The target is a DUF3253 domain-containing protein from Cyclobacteriaceae. Its site is a largely hydrophobic patch of helices and loops with acidic residues alongside.

Target sequence: MSVEVLRTAIMDFCRRRKKKTFCPSEVVRQLFPQDWELFMPDIREEMMQMYREGLIELTQKGNPIDPNQNPGGPVRISGLAKPK

Starting 93-residue minibinder: NLSESIKGVFNFLAKHAPKRGEEAEKILTKMLELALANPGINLDDVVEVLEKELEDARKIDKSLTKERVDAMIELVKQAAEMIKLIRRKFKKQ

Computed backbone of the complex, before any changes:
Amino acid sequence: MSVEVLRTAIMDFCRRRKKKTFCPSEVVRQLFPQDWELFMPDIREEMMQMYREGLIELTQKGNPIDPNQNPGGPVRISGLAKPK
Amino acid sequence: NLSESIKGVFNFLAKHAPKRGEEAEKILTKMLELALANPGINLDDVVEVLEKELEDARKIDKSLTKERVDAMIELVKQAAEMIKLIRRKFKKQ
Repeated sequence: MSVEVLRTAIMDFCRRRKKKTFCPSEVVRQLFPQDWELFMPDIREEMMQMYREGLIELTQKGNPIDPNQNPGGPVRISGLAKPK
Repeated sequence: NLSESIKGVFNFLAKHAPKRGEEAEKILTKMLELALANPGINLDDVVEVLEKELEDARKIDKSLTKERVDAMIELVKQAAEMIKLIRRKFKKQ
């Protein structure tokens, strides 16, 4: 089940960052400055769900991630290149 | 801590959610106060109470359209789900 506040926060970052990528930790650090680490599993789960739905782009070391696999290590989030 | 995390959600929604006016801010503030003062409160019951308050507000203020009220209810539901998640994180710690 999607956590709508986290989804909204990811989309808000995409809008504000335009073409720049960002780390999922940046999203939870904004929401929970003191406790963001507790929410890393939740933001990563939400980002993968959104990626599988085609709402965002995910890359690792500059390469697209397979939507059917969980990435090992740090990833970058960005908005879709040209949403209509 | 728990209370700071709950405040973080409300601060985000107040600043970054689509503009919804003074009534939305009042409703979110009331929800925040209830959640902080009552750690065990049933958030689904809180949502129901706030939905009724919005319905009653429409009877008094005819400028509150169904579209605006529905958007505010959605916002309250999103906040409730996030607070439940936050409580779970701190409950297991």

All structures and binding effects described here are computed, and none is measured. Initially, binder helix 1 meets target Thr8, Ala9, Asp12, Leu31, Phe32 and Asp35, while helix 4 covers target Val3 to Leu6, Phe32, Asp35, Leu38, Phe39 and Asp42. Each candidate adds binder mutations to the incumbent, the best design so far, and is compared with it. Mutations carry forward only when a candidate becomes the incumbent.

Candidate 1, with E81V, L85M and R88K in helix 4, is predicted to weaken binding. Val81 reaches target Met1, Ser2 and Val5, where glutamate had no stable partner. Met85 trades leucine's contacts with target Val3 and Asp42 for Ser2, Leu6, Phe32 and Phe39, and position 88 stays unengaged. Binder Met82 loses target Phe39, among other losses, so the added hydrophobic packing may displace existing packing.

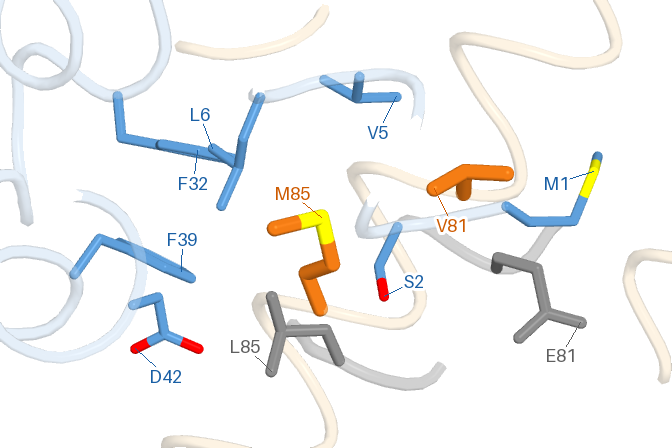
L85M and E81V near target Met1, Val5, Phe32 and Phe39, with old side chains gray, new ones orange and target residues blue. These views use one predicted model apiece and draw its polar contacts as dashes; some don't hold up in repeat predictions, and the text doesn't count them.

Candidate 2 carries S5D, K19E and A79G, and its predicted affinity is far lower. Binder Ser5 rests on target Phe32 and hydrogen-bonds to Asp35; the other two positions have no lasting contact. The variant cannot be placed reliably. Charge repulsion at position 5 or a glycine loosening helix 4 could contribute.

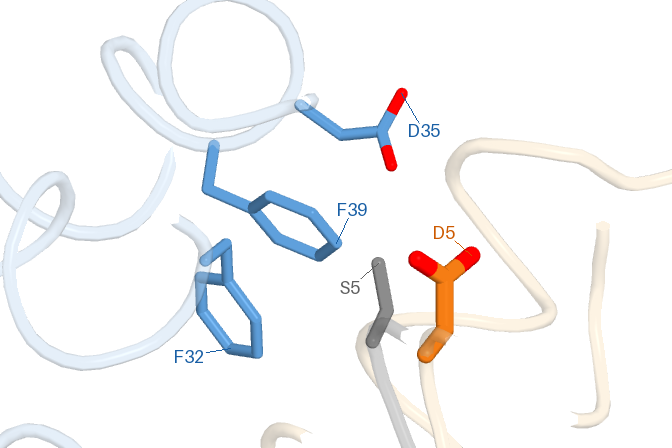
S5D, overlaid on the incumbent's pose, beside target Phe32, Asp35 and Phe39.

Candidate 3 combines S5D and K19E with L32E and is predicted to boost binding, becoming the incumbent. Binder Asp5 lies against target Phe32 and Asp35 but exchanges serine's hydrogen bond for a nearby like charge, and neither new glutamate engages the target. These contacts do not explain the gain. The contrast with candidate 2 suggests that A79G is harmful, L32E helpful, or both.

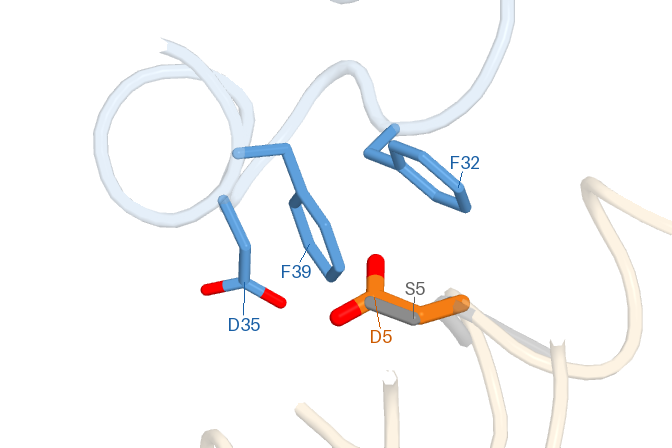
S5D beside target Phe32, Asp35 and Phe39.

With E4K, L13A and F90L in candidate 4, the modelled interaction gets much weaker. Binder Glu4 and Leu13 only graze the target, whereas Phe90 on helix 4 covers target Asp35 and Leu38. No dependable binding geometry emerges. Losing the broad aromatic ring is a plausible cause, though alanine could also deprive helix 1 of support.

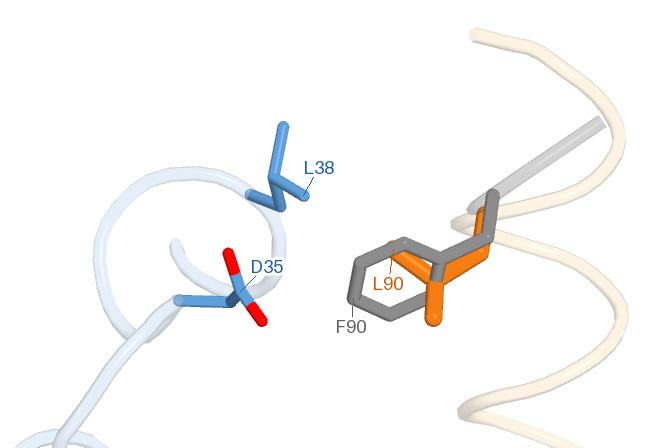
F90L with target Asp35 and Leu38.

Candidate 5 introduces G8I, E81L and I86M, which together are predicted to diminish binding sharply. Binder Gly8 skims target Leu31, Glu81 is unengaged, and Ile86 sits against target Phe32 and Phe39. The new contacts are uncertain, but position 8 may lack room for isoleucine, and flexible methionine may fit the two rings less well.

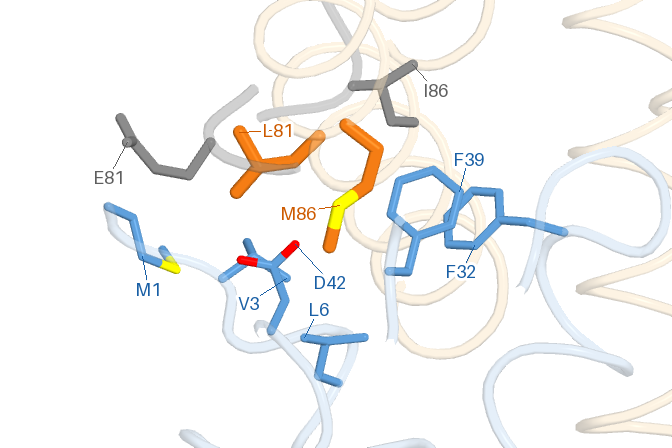
I86M and E81L near target Met1, Val3, Phe32 and Phe39.

For candidate 6, V9K, M82L and K89L, predicted affinity is much lower, with no trustworthy placement. Lysine puts a charge where binder Val9 meets target Phe32, and leucine reshapes the side chain spanning target Val5, Leu6, Phe32 and Phe39. Binder Lys89 also gives up its salt bridge to target Asp42 and its hydrogen bond to the Leu38 backbone. Any of these could matter.

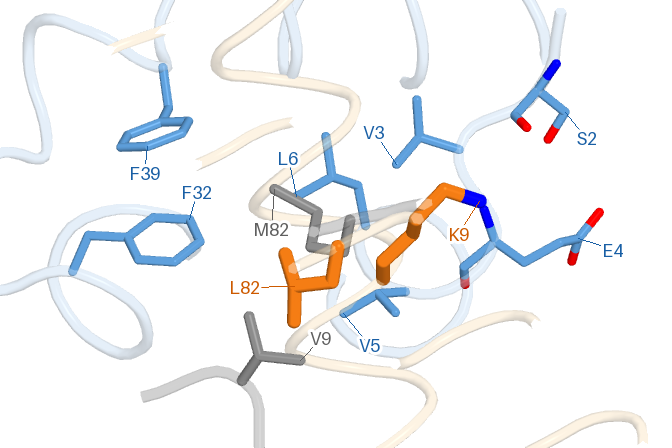
M82L and V9K, overlaid on the incumbent's pose, near target Val5, Leu6, Phe32 and Phe39.

Candidate 7, with E4Q, D5E and L85S, is predicted to weaken binding greatly. The helix 1 mutations neutralize a side chain near target Gln34 and lengthen the acid beside target Asp35. On helix 4, small polar serine replaces a helix-favoring leucine that touches target Asp42. The resulting complex is too uncertain to separate these effects.

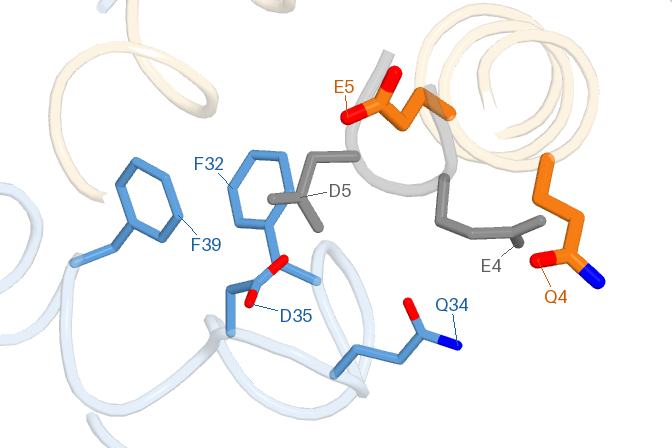
D5E and E4Q beside target Phe32, Gln34 and Asp35.

Candidate 8 makes V9A, E74D and K89M, and the modelled interaction gets far weaker, leaving the binder's position unresolved. Alanine offers target Phe32 less surface than valine, while binder Glu74 has no regular partner to lose. Methionine approximates lysine's length but lacks the amine that bonds to target Leu38 and Asp42, a likely cost.

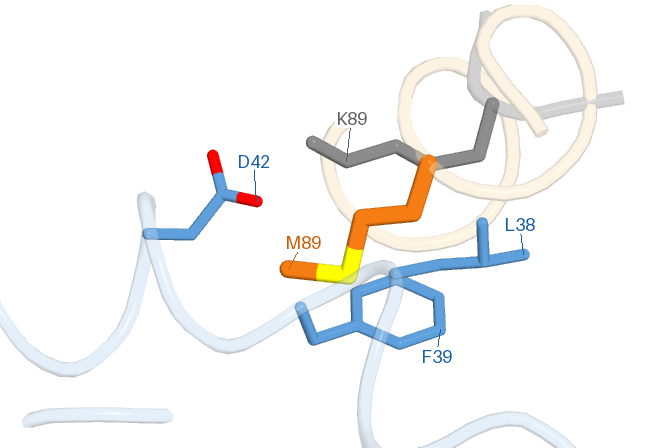
K89M, overlaid on the incumbent's pose, with target Leu38, Phe39 and Asp42.

F12L, I86K and K89Y, in candidate 9, are predicted to diminish binding severely. Binder Phe12 spreads across target Thr8, Ala9, Asp12 and Leu31, a surface leucine may cover poorly. The other mutations bring a charge to target Phe32 and Phe39 and remove one from beside Asp42. Without a credible arrangement for the variant, all three remain suspects.

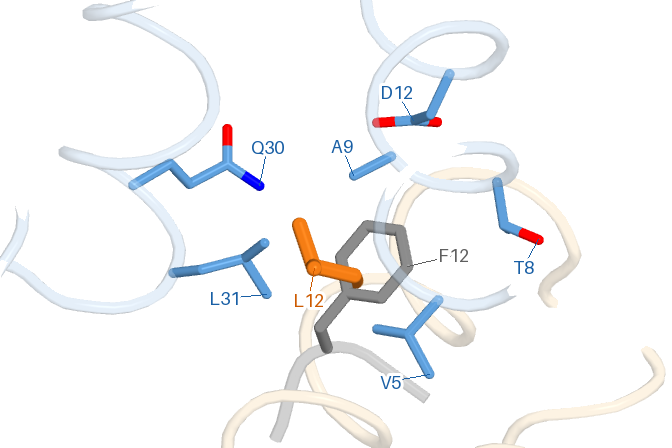
F12L, overlaid on the incumbent's pose, near target Thr8, Ala9, Asp12 and Leu31.

Candidate 10 carries I86K, K89F and F90M, and predicted affinity is far lower. No reliable complex results. Lysine again replaces the isoleucine facing the target's phenylalanines, the salt bridge to target Asp42 becomes impossible, and the ring over target Leu38 disappears. Helix 4 still has a lysine and a phenylalanine here, suggesting that their placement matters.

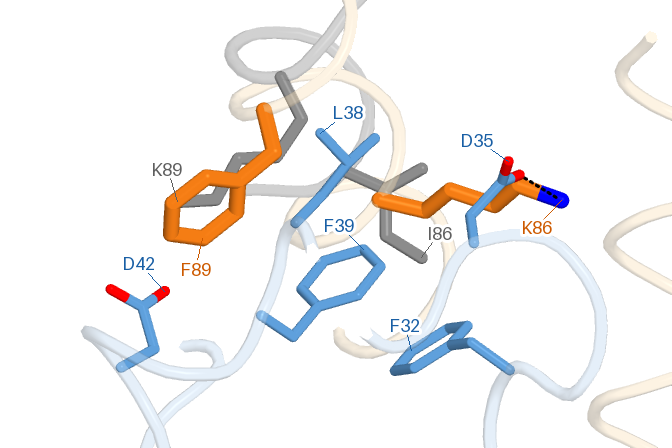
K89F and I86K beside target Phe32, Leu38, Phe39 and Asp42.

Candidate 11 joins E4Q and D5E to L85M and is predicted to weaken binding markedly. Binder Gln4 now touches target Gln34, Glu5 adds a hydrogen bond to the target Asp35 backbone, and Met85 adds target Val3 and Phe39. However, binder His16 loses its hydrogen bond and packing with target Asp12, and binder Met82 leaves target Phe39. Those losses may outweigh the local gains.

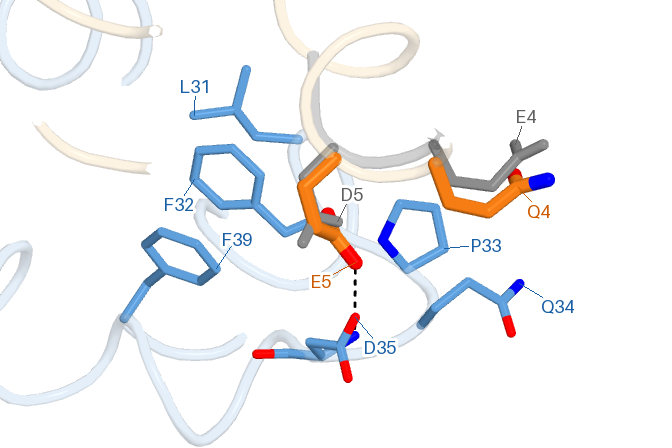
D5E and E4Q near target Phe32, Pro33, Gln34 and Asp35.

With D5N, E23F and M82A in candidate 12, the modelled interaction gets much weaker. Of methionine's partners, target Val5, Leu6, Phe32 and Phe39, alanine keeps only Val5. Binder Asn5 disengages from target Phe32 and Asp35, and position 23 remains uninvolved. The binder shifts and its Phe90 loses target Leu38, consistent with the removal of a hydrophobic anchor at position 82.

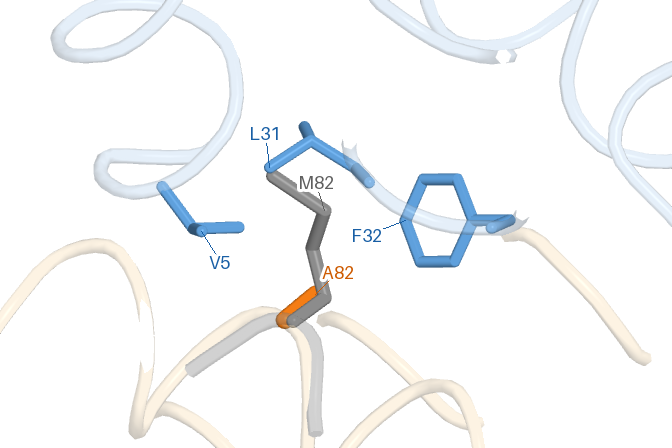
M82A near target Val5, Leu31 and Phe32, with the old binder overlaid on the new pose.

In candidate 13, F12Y, E74A and K89L give far lower predicted affinity and no well-defined complex. Tyrosine adds a hydroxyl to the ring lying on target Ala9 and Leu31, where it may be hard to accommodate. Binder position 74 has no persistent contact, but leucine at 89 again forfeits the polar bonds to target Leu38 and Asp42.

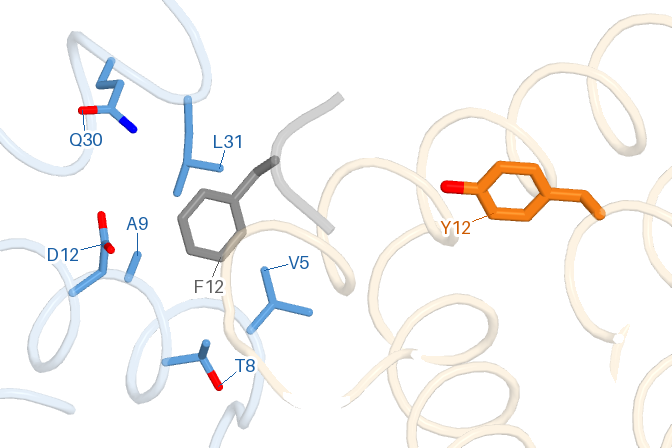
F12Y, overlaid on the incumbent's pose, beside target Thr8, Ala9, Asp12 and Leu31.

Candidate 14, with N1S, D45K and E55L, is predicted to strengthen binding and becomes the incumbent. Binder Ser1 keeps asparagine's backbone hydrogen bond to target Asp35, and neither helix 3 position engages the target. Binder Glu4 now sits near the like-charged target Asp35, and binder Phe12 leaves target Asp12. The contacts offer no clear explanation, though a less negative binder may suit this acidic site.

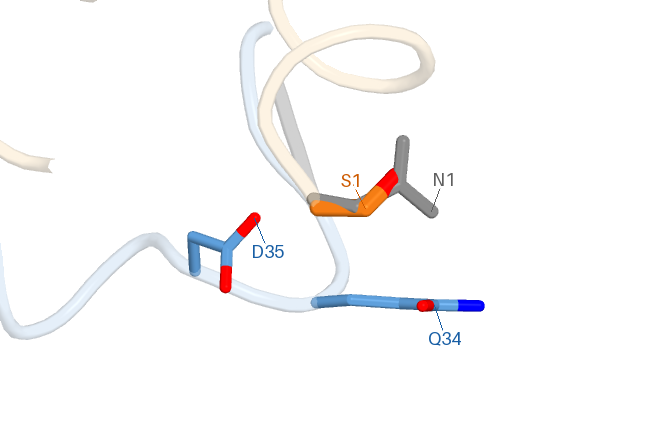
N1S with target Gln34 and Asp35.

Candidate 15 introduces E4A, L85M and F90M, and predicted affinity is much lower. Binder Ala4 touches target Gln34 and removes a like-charge pairing, while Met85 keeps leucine's partners, target Phe39 and Asp42. Position 90 moves from target Leu38 to Asp35, and binder Gln93 takes up Leu38. Binder Asp5 and Met82 lose target Phe39 and Leu6, respectively, so looser hydrophobic packing may be responsible.

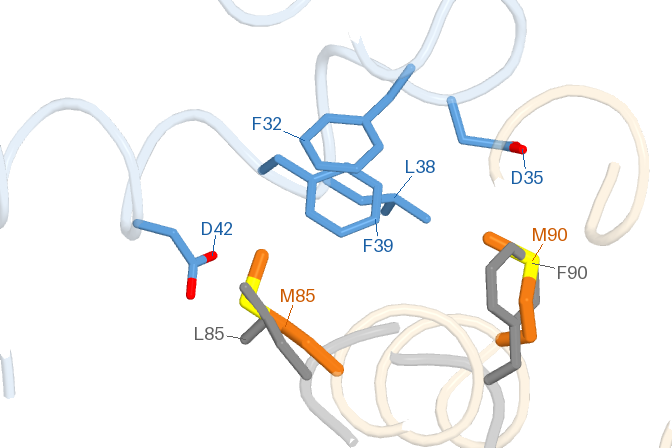
L85M and F90M near target Asp35, Leu38, Phe39 and Asp42.

V9T, L28I and K91A, in candidate 16, leave predicted affinity essentially unchanged, and the incumbent stays. Threonine only brushes target Phe32, where valine packed against it, and positions 28 and 91 remain unengaged. Binder Ile86 also loses that ring, while binder Leu85 gains target Val3. Threonine's valine-like shape may explain the tolerance.

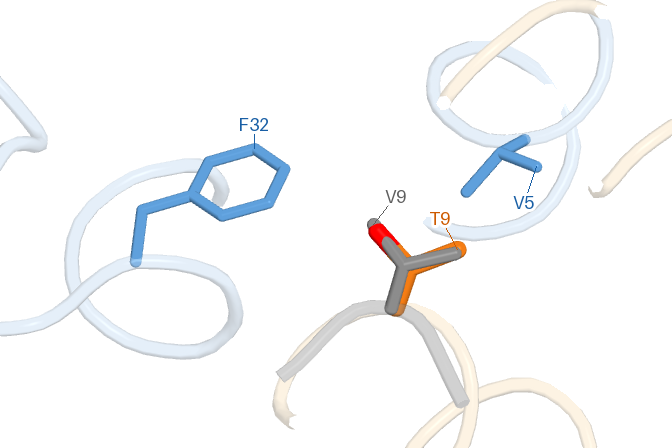
V9T beside target Val5 and Phe32.

Candidate 17 carries D5E, F12E and M82Q, which are predicted to diminish binding steeply. Besides lengthening the acid near target Asp35, they make two broad hydrophobic contacts polar: binder Phe12 on target Val5, Thr8, Ala9 and Leu31, and binder Met82 on target Val5, Leu6 and Phe32. The new geometry is uncertain, but burying polar groups there is probably costly, especially an acid near target Asp12.

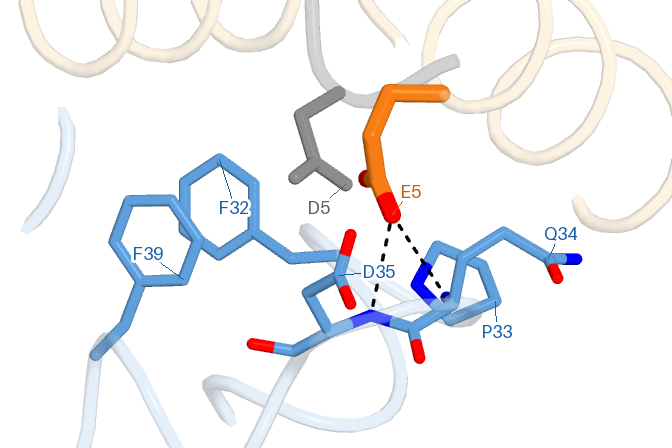
D5E near target Phe32, Gln34, Asp35 and Phe39.

With F12M, Q78V and I86V in candidate 18, the modelled interaction gets far weaker. Binder Met12 retains phenylalanine's partners, but Val78 scarcely reaches target Glu4, which glutamine lay against. Binder Val86 and Met82 both lose target Phe32, and binder His16 trades its bond to target Asp12 for contact with Thr8. New packing between binder Leu13 and target Val5 apparently cannot compensate.

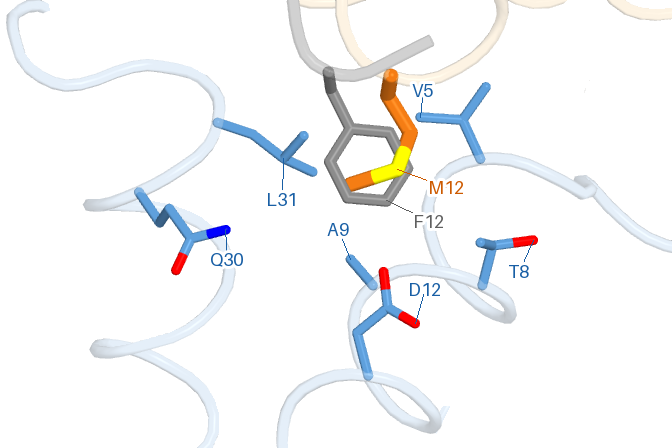
F12M with target Val5, Thr8, Ala9 and Leu31.

Candidate 19 makes the reversions S1N, D5S and E32L, and predicted affinity is much lower. Binder Asn1 keeps the backbone bond to target Asp35, and binder Ser5 regains its hydrogen bond there. Yet position 5 loses packing with target Asp35 and Phe39, while binder Phe12 and Ile86 lose target Val5 and Phe32, respectively. Packing may outweigh the relief of charge repulsion, although an indirect effect of E32L is also possible.

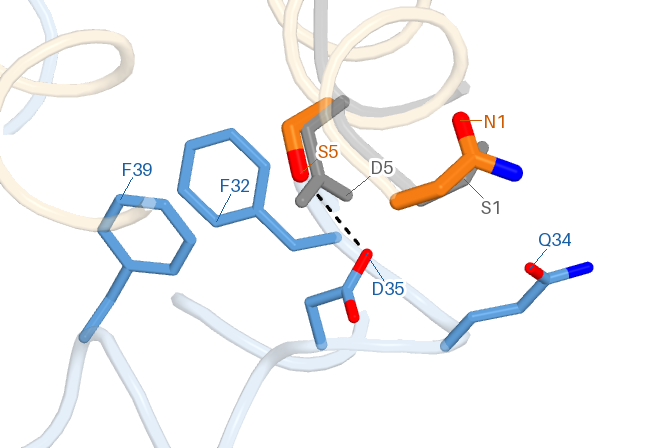
D5S and S1N beside target Phe32, Gln34, Asp35 and Phe39.

The best design overall is candidate 14, which carries N1S, S5D, K19E, L32E, D45K and E55L. Its predicted affinity is higher than that of the starting design, and its interface is modelled with confidence.

Final sequence: SLSEDIKGVFNFLAKHAPERGEEAEKILTKMEELALANPGINLDKVVEVLEKELLDARKIDKSLTKERVDAMIELVKQAAEMIKLIRRKFKKQ

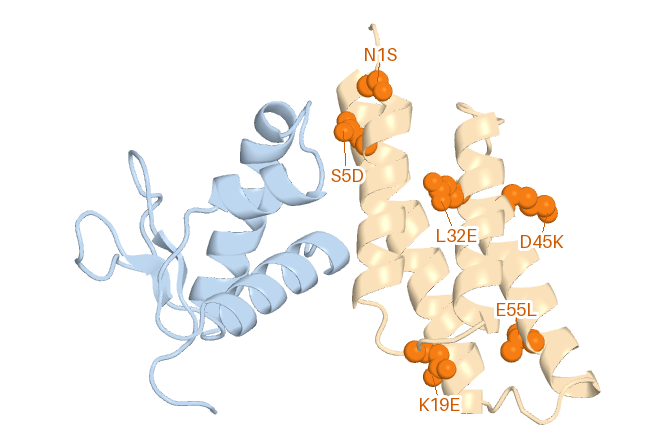
The final complex, with the target pale blue, the binder pale orange and side chains that differ from the start shown as orange spheres.

The predictions favor a binder that covers target Phe32, Phe39 and their hydrophobic neighbors with closely fitting nonpolar side chains. On the binder, that means aromatic Phe12 and compact Val9 in helix 1, with threonine tolerated at 9, and long Met82, branched Leu85 and Ile86, and aromatic Phe90 in helix 4. Polar contacts flank this core: binder Lys89 pairs with target Asp42 and the Leu38 backbone, binder His16 with target Asp12, and binder Ser1 with target Asp35. Binder Gln78 lies against target Glu4, and aspartate is accommodated at binder position 5 despite the neighboring acid.

The predictions disfavor candidates that shrink or charge the hydrophobic core, replace binder Lys89 with an uncharged residue, or add contacts at the expense of established ones. Because the mutations come in groups, these preferences are inferences about individual positions. Both predicted gains leave the core side chains intact and combine a change near the binder's N-terminus with changes outside the interface.